Minibinder design against a PRC-barrel domain-containing protein

Target sequence: MLIPGSELINTPVMSLQTGAELATTHTAVINPHKLTVEAYVLSGPTLDSEVSLLRTLDIREIGAIGMIIDSSDEFITPGDVIKLDDIYALHFTLENKLVLNEKRHKVGKVIDYTVDVDNFSIEQLNVRRPLLKSFNDDELIIHRSQIIEITDDAIVIKEMEVTPMPTLSQKSFANPFRGTTPQAEGIDVSQDE

Starting binder: MSKRERRRRRRERRERLGRINVEELLEIFRELRRERPGADPRELWREAFAIYMQRLEERERRQ

The predicted pose of the binder on its target:
Amino acid sequence: MLIPGSELINTPVMSLQTGAELATTHTAVINPHKLTVEAYVLSGPTLDSEVSLLRTLDIREIGAIGMIIDSSDEFITPGDVIKLDDIYALHFTLENKLVLNEKRHKVGKVIDYTVDVDNFSIEQLNVRRPLLKSFNDDELIIHRSQIIEITDDAIVIKEMEVTPMPTLSQKSFANPFRGTTPQAEGIDVSQDE
Amino acid sequence: MSKRERRRRRRERRERLGRINVEELLEIFRELRRERPGADPRELWREAFAIYMQRLEERERRQ
């Protein structure tokens, strides 16, 4: 199941030991080398460490109430797990990350991503294109397989069929299949949403 | 508390909590939400948890 990364922030963390809310998620700890969410930095008034982390492997389930874990014993701090410490120290973020094509021309900036909650793999990036205010949908969906390189400064993607709109919109006036793709077919009234 | 006693307590807790069927708990929670869609979801969760824990206790008593 794919969930927007933004919906997994400010999410309650519930205890199976007591049935109580222990904390909320604050920041995703993202491994840019694997493109996975490894942990969440937690916030909450009862946390007794300066930094408390919940590893995604310790999440039993995600439901409408939030993230479900066994107990607060699952929370860790920096220093507890060496592999996680290295990733945490990167402070890598996807939000507002610059996206470039292979020729290093700007494609846009990341505004969100999607997480497969079965393995916490980041499957898609939501990218806003600059300067295309005349189009209904300025956002692109970039699949992880299109990513060539991730650095602190930018994400480089393949030039593939990632722009289903601009070329087809110029052809829409003569598109013979307008009846089979109703929102794109020559209707004078556009569906701007 | 000794290191051995802490390790034993952690193991025992993990085993007890591993017996919880989270899918059943979530189903009880979803049913309560369908019955009272305007109610506070945290309150419904506590109610679902109490219902589930009572069922779990009853199953263990029969064994």

All structures here, and every rise, fall or tie in affinity, are computed estimates rather than measurements.

1. The first round makes R13→T/L17→E in helix 1 of the starting binder, our initial baseline. R13 forms a salt bridge with target D73, and L17 rests against target Q17 and D70. Predicted affinity falls sharply. T13 touches D70 instead, E17 hydrogen-bonds to Q17, and binder V22 loses target E61 and I68. Trading a positive charge for a negative one probably suits this acidic patch badly.

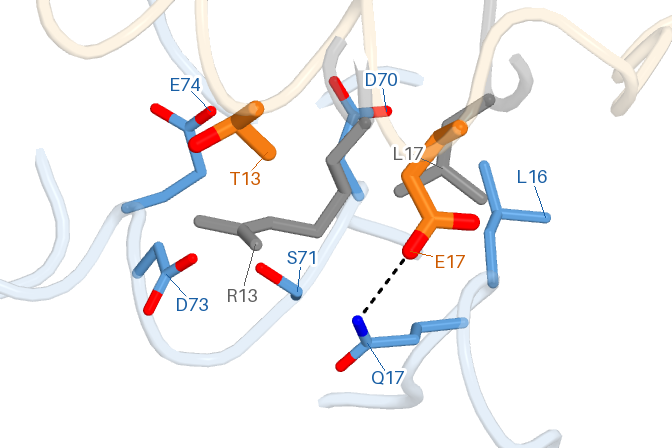
R13→T/L17→E near target Q17, D70 and D73, with old side chains gray, new ones orange and target residues blue. The close-ups each come from a single predicted structure, whose polar contacts are dashed; the discussion ignores those that don't recur across predictions.

2. In R16→Y/I20→T/F29→Y, binder R16 only grazes target Q17, loop residue I20 lies against target L16, and F29 in helix 2 covers target A64 and I65. The result is a poorer predicted binder. The pose shifts, Y16 and T20 make no lasting contact, and Y29 keeps only I65. Small, polar threonine may cover L16 less well.

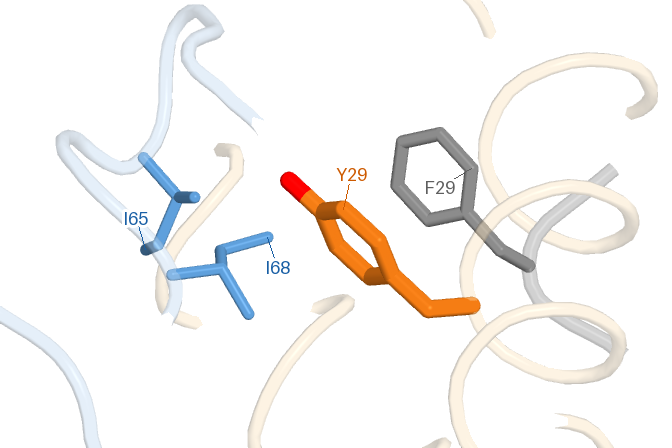
F29→Y beside target I65 and I68, with the old binder superposed on the new pose.

3. L26→M/F49→N changes a helix 2 contact with target I68 and a helix 3 ring lying over target L16, T18 and G19. Predicted affinity falls a long way. M26 spreads onto G63 and I65. N49 hydrogen-bonds to the L16 backbone but packs only against G19, whose backbone bond to binder W45 disappears. The new bond may not repay the lost coverage.

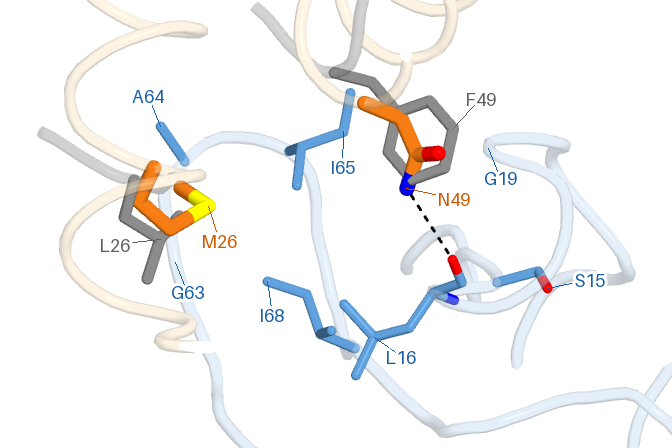
L26→M/F49→N near target L16, G19, I65 and I68.

4. L17→M/F29→L/R42→A alters every helix: L17 meets target Q17 and D70, F29 meets A64 and I65, and R42 pairs with E21. This is a much poorer predicted binder. The model cannot place it reliably, so no single mutation can be blamed.

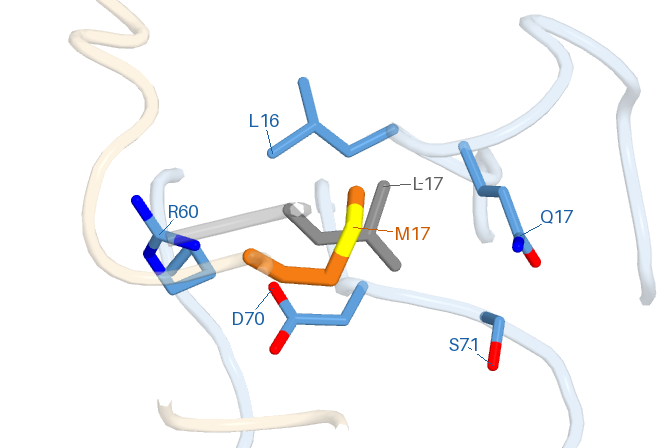
L17→M near target Q17, R60 and D70.

5. R42→M/F49→M replaces the salt bridge to target E21 and the ring over target L16, T18 and G19. Predicted affinity holds about level, and the baseline stays. M42 finds target P12, M14 and I65, while M49 keeps L16 and G19. Nonpolar packing can apparently stand in for the salt bridge.

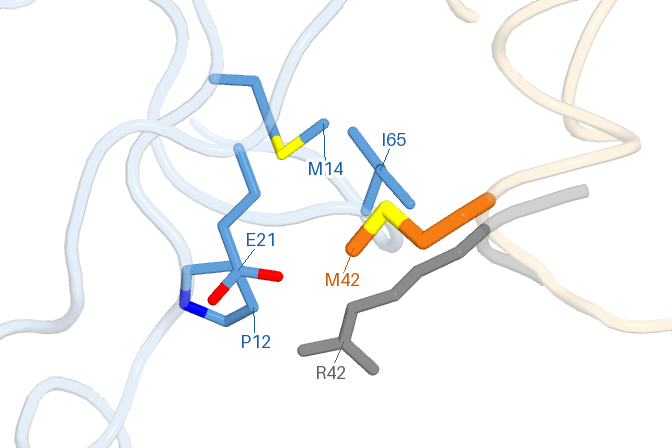
R42→M among target P12, M14, E21 and I65.

6. With R13→Y/L26→I, the residues replaced are the partners of target D73 and I68, respectively. Predicted affinity falls. Y13 leans on target Q17, while I26 keeps I68 and adds E61. The missing charge pair is a plausible cause, although a β-branched isoleucine may also sit less comfortably in helix 2.

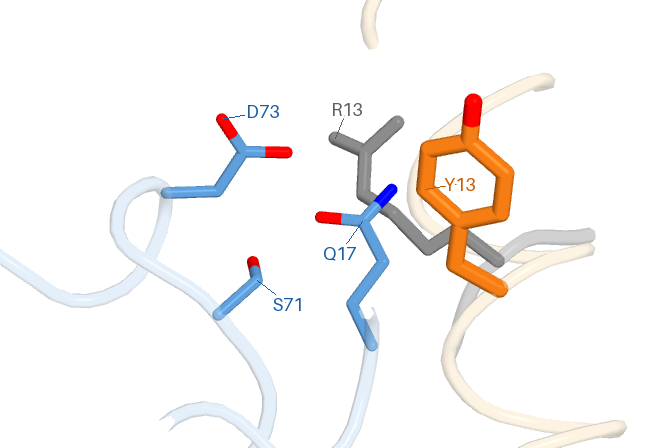
R13→Y near target Q17, S71 and D73.

7. R42→F/F49→H returns to the helix 3 residues facing target E21 and the target's L16–G19 loop. Predicted affinity rises, making this the baseline. F42 packs against P12, M14, E21 and I65, a largely nonpolar patch that should suit a phenyl ring. H49 preserves the old packing and adds a hydrogen bond to the L16 backbone, combining ring coverage with polarity. The mutations' separate shares are unknown.

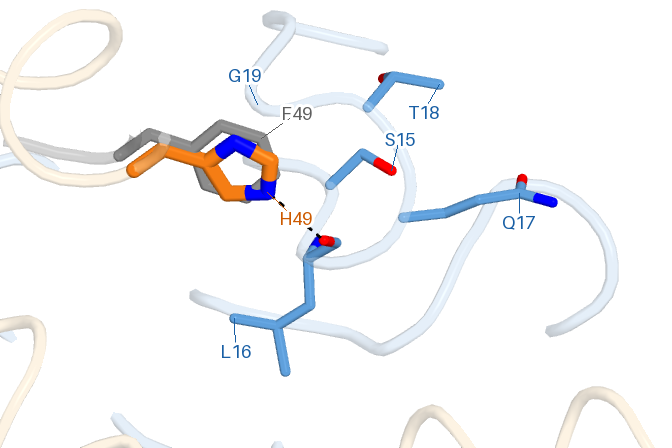
F49→H against target L16, T18 and G19.

8. Next comes R14→K/L26→P/F29→M. In the new baseline, R14 in helix 1 pairs with target E74, L26 touches E61 and I68, and F29 touches I65. A steep fall in predicted affinity follows, with no trustworthy pose. Proline lacks the backbone NH that a helix needs, so it may disrupt helix 2.

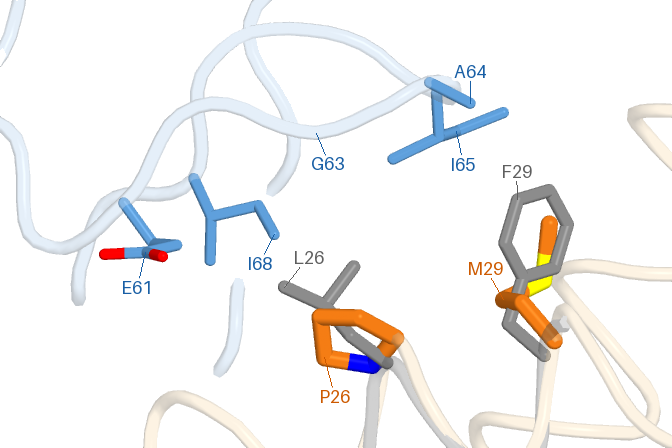
L26→P/F29→M near target E61, I65 and I68, with the variant overlaid on the earlier pose.

9. In L17→R/L25→I/H49→Y, binder L17 contacts target Q17 and D70 and bonds through its backbone to R60. L25 in helix 2 brushes target L16, and H49 covers the L16–G19 loop. The variant is a far poorer predicted binder. I25 changes little, and Y49 retains the loop contacts, adding a bond to the Q17 backbone. R17, however, lands beside target R60, making charge repulsion a likely contributor.

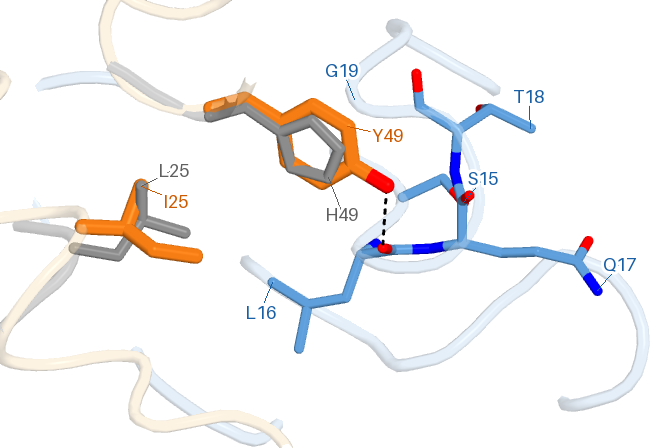
L25→I/H49→Y near target L16, Q17, T18 and G19.

10. L17→Q/L26→N/F29→Q puts amides at binder positions that touch target Q17 and D70, E61 and I68, and I65, respectively. Predicted affinity falls heavily, and the binder's placement becomes uncertain. Removing so much nonpolar surface probably undermines the interface, the fold or both.

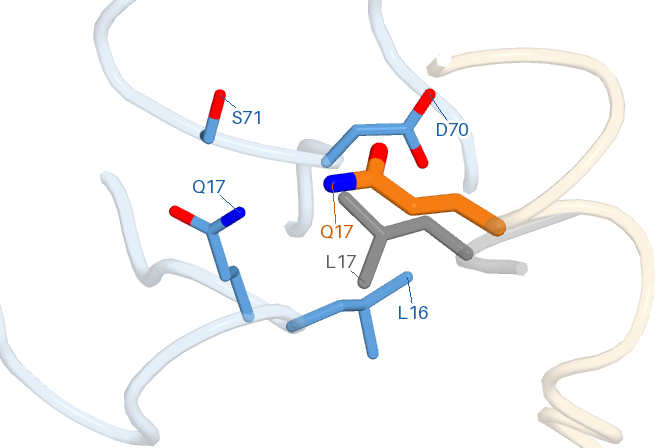
L17→Q near target L16, Q17 and D70.

11. E5→G/I20→M changes an N-terminal residue with no stable target contact and the loop residue that touches target L16 and bonds through its backbone to R60. Predicted affinity is essentially unchanged, so neither is kept. M20 reproduces isoleucine's contacts. Elsewhere, binder L17 gains target L16 and H49 bonds to the G19 backbone, while the salt bridge to target E74 lapses.

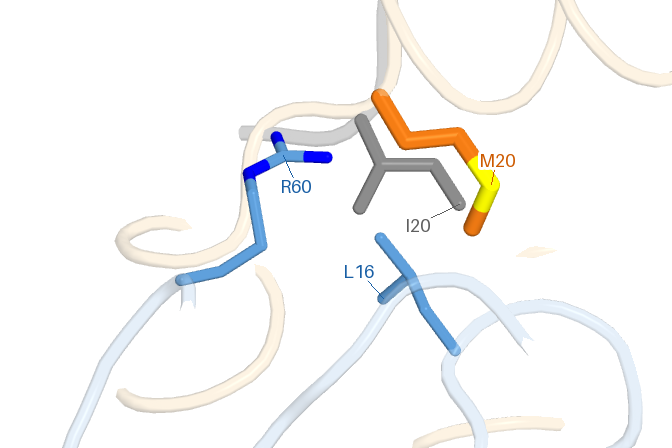
I20→M beside target L16 and R60.

12. R14→E/P41→L replaces the partner of target E74 and a proline early in helix 3 that skims target I65. The design is a poorer predicted binder. L41 settles onto I65, but E14 has no steady partner, and binder L17 and V22 lose target R60 and I68, respectively. Since round 11 tolerates losing the E74 bridge, adding negative charge near an acidic surface may be the greater problem.

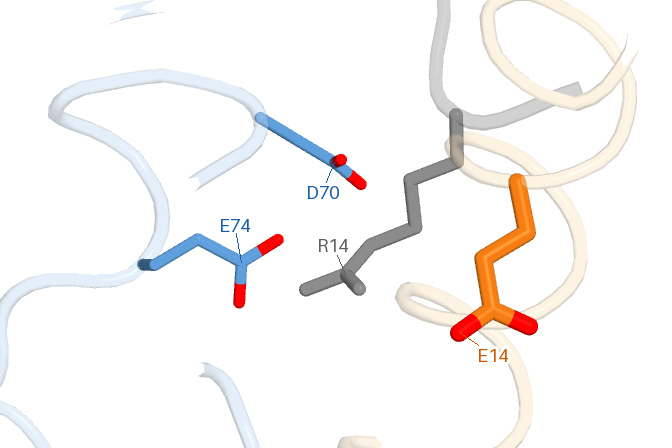
R14→E near target D70 and E74.

13. R13→F/L25→F introduces rings in place of the salt bridge to target D73 and a glancing contact with target L16. Predicted affinity falls drastically. No dependable pose emerges, leaving it open whether the lost charge or the added bulk matters more.

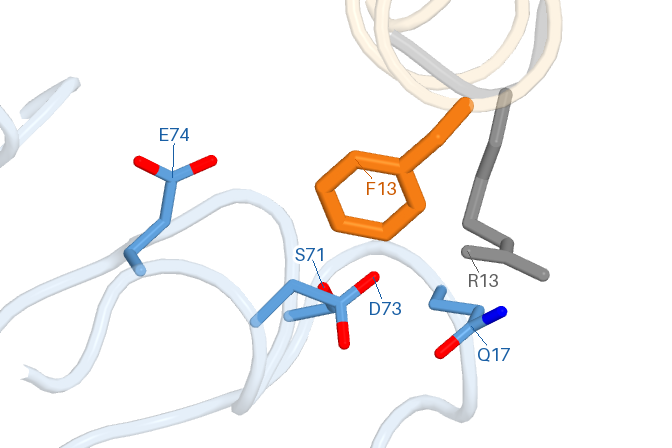
R13→F near target Q17 and D73, with the variant overlaid on the earlier pose.

14. In R33→Q/H49→V, R33 in helix 2 hardly reaches target A64, while H49 packs along the target's L16–G19 loop and bonds to its backbone. This gives a much poorer predicted binder. Q33 makes no lasting contact, V49 touches only G19, and binder W45 loses its bond to G19. Like asparagine in round 3, valine seems too short to cover the loop.

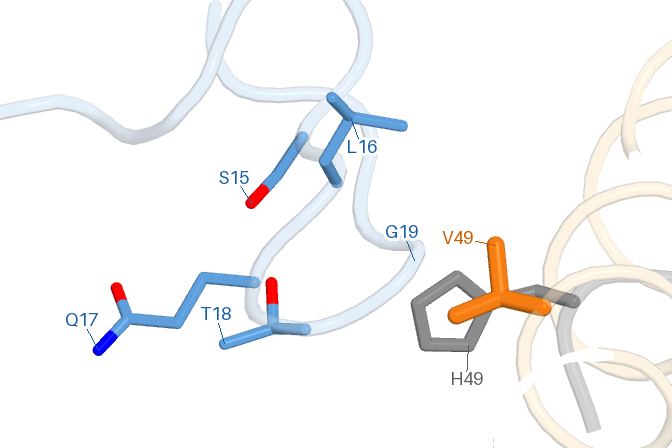
H49→V beside target L16, T18 and G19.

15. G18→A/R33→Q/P41→E changes binder residues, one per helix, that lightly brush target R60, A64 and I65, respectively. Predicted affinity hardly moves, and the baseline stands. A18 remains marginal, Q33 loses touch and E41 packs against I65. Tolerance of Q33 here points to V49 as the main liability in round 14.

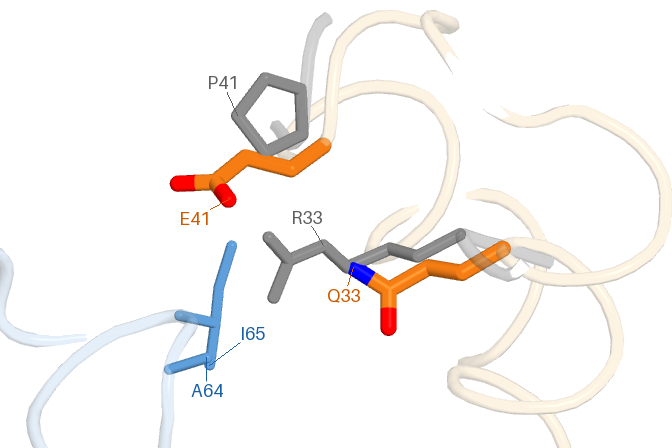
R33→Q/P41→E near target A64 and I65.

16. I20→M/F29→H/P41→L combines mutations at the loop contact with target L16 and R60, the ring on target I65, and the proline beside it. The combination is a better predicted binder and becomes the baseline. M20 and H29 keep their predecessors' contacts, while L41 covers A64 and I65. Binder L17 gains target L16 and H49 bonds to the G19 backbone, although the salt bridges to D73 and E74 go. Fuller nonpolar packing may explain the gain, but M20 and L41 have each appeared before without an improvement, and H29 is never tested alone.

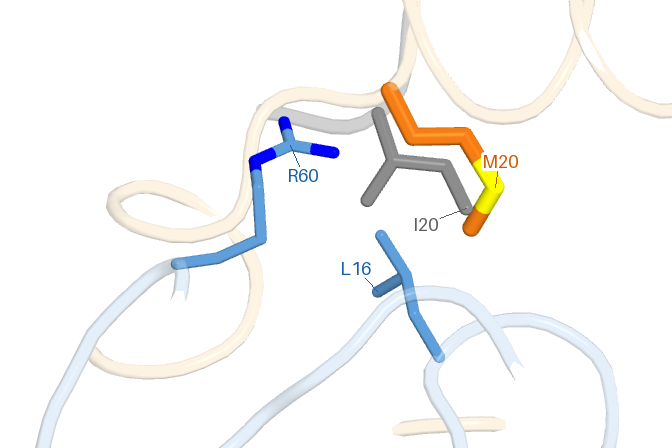
I20→M next to target L16 and R60.

17. L17→F/W45→M replaces the leucine against target L16, Q17 and D70, and the helix 3 tryptophan that spans target M14, I65 and I68 and bonds to the G19 backbone. Predicted affinity falls sharply, and the model finds no convincing arrangement. Methionine offers neither tryptophan's broad face nor its ring NH, though crowding by F17 could also contribute.

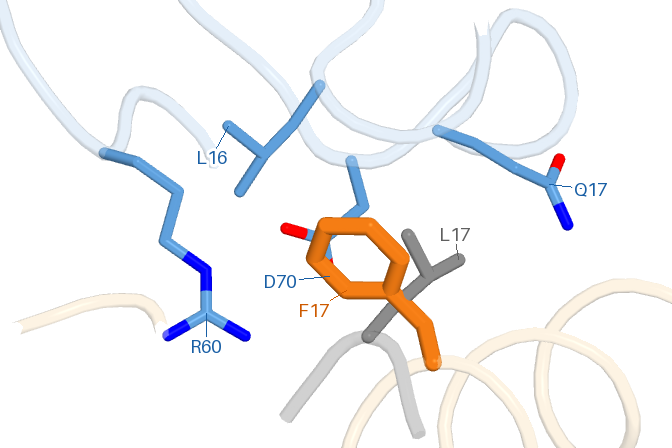
L17→F near target L16, Q17, R60 and D70.

18. R7→P/E57→D changes residues in helices 1 and 3 that have no steady contact with the target. Predicted affinity rises, and both mutations are carried forward. Neither new residue engages the target. Binder R13 regains its salt bridge to target D73, but the contacts do not explain how these distant changes help.

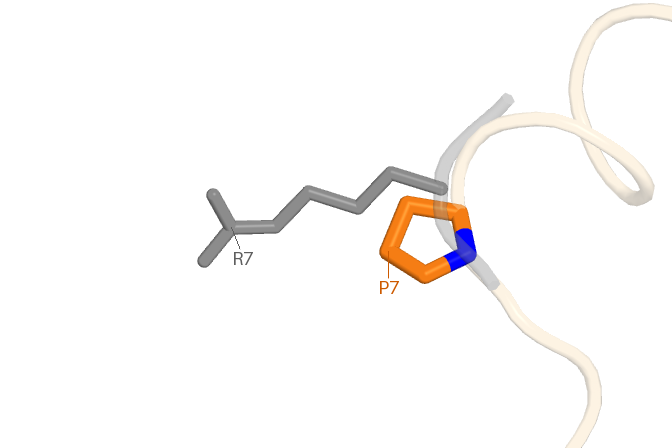
R7→P, with no target residue close enough to draw.

The round 18 design is the best overall, with a confidently modelled interface and far higher predicted affinity than the start. It carries R7→P/I20→M/F29→H/P41→L/R42→F/F49→H/E57→D.

Final binder: MSKRERPRRRRERRERLGRMNVEELLEIHRELRRERPGADLFELWREAHAIYMQRLDERERRQ

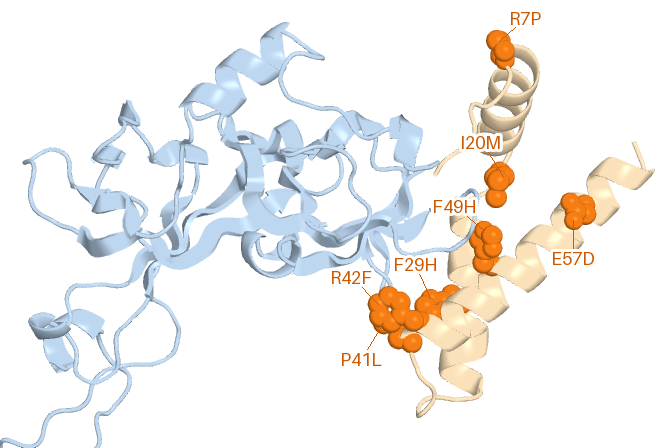
The final complex, with the target pale blue, the binder pale orange and side chains that differ from the start as orange spheres.

The predictions favor nonpolar coverage of target P12, M14, L16, A64, I65 and I68, backed by hydrogen bonds to the target's L16–G19 backbone. On binder helix 3, that means leucine at 41, phenylalanine at 42, tryptophan at 45 and a side chain long enough to cover the loop at 49, where histidine both packs and bonds. Binder V22 and L26 cover target I68, a histidine ring at 29 meets I65, and isoleucine or methionine at 20 meets L16. In helix 1, the predictions favor leucine at 17 and arginine at 13, facing target D73, although that salt bridge comes and goes.

Every design that replaces binder R13, L17, L26 or W45 has lower predicted affinity, but always alongside other mutations, so individual effects remain inferred. The predictions argue against short side chains at binder position 49, proline within helix 2, wholesale polar substitution of the nonpolar contacts, positive charge beside target R60, and negative charge near target D70, D73 and E74.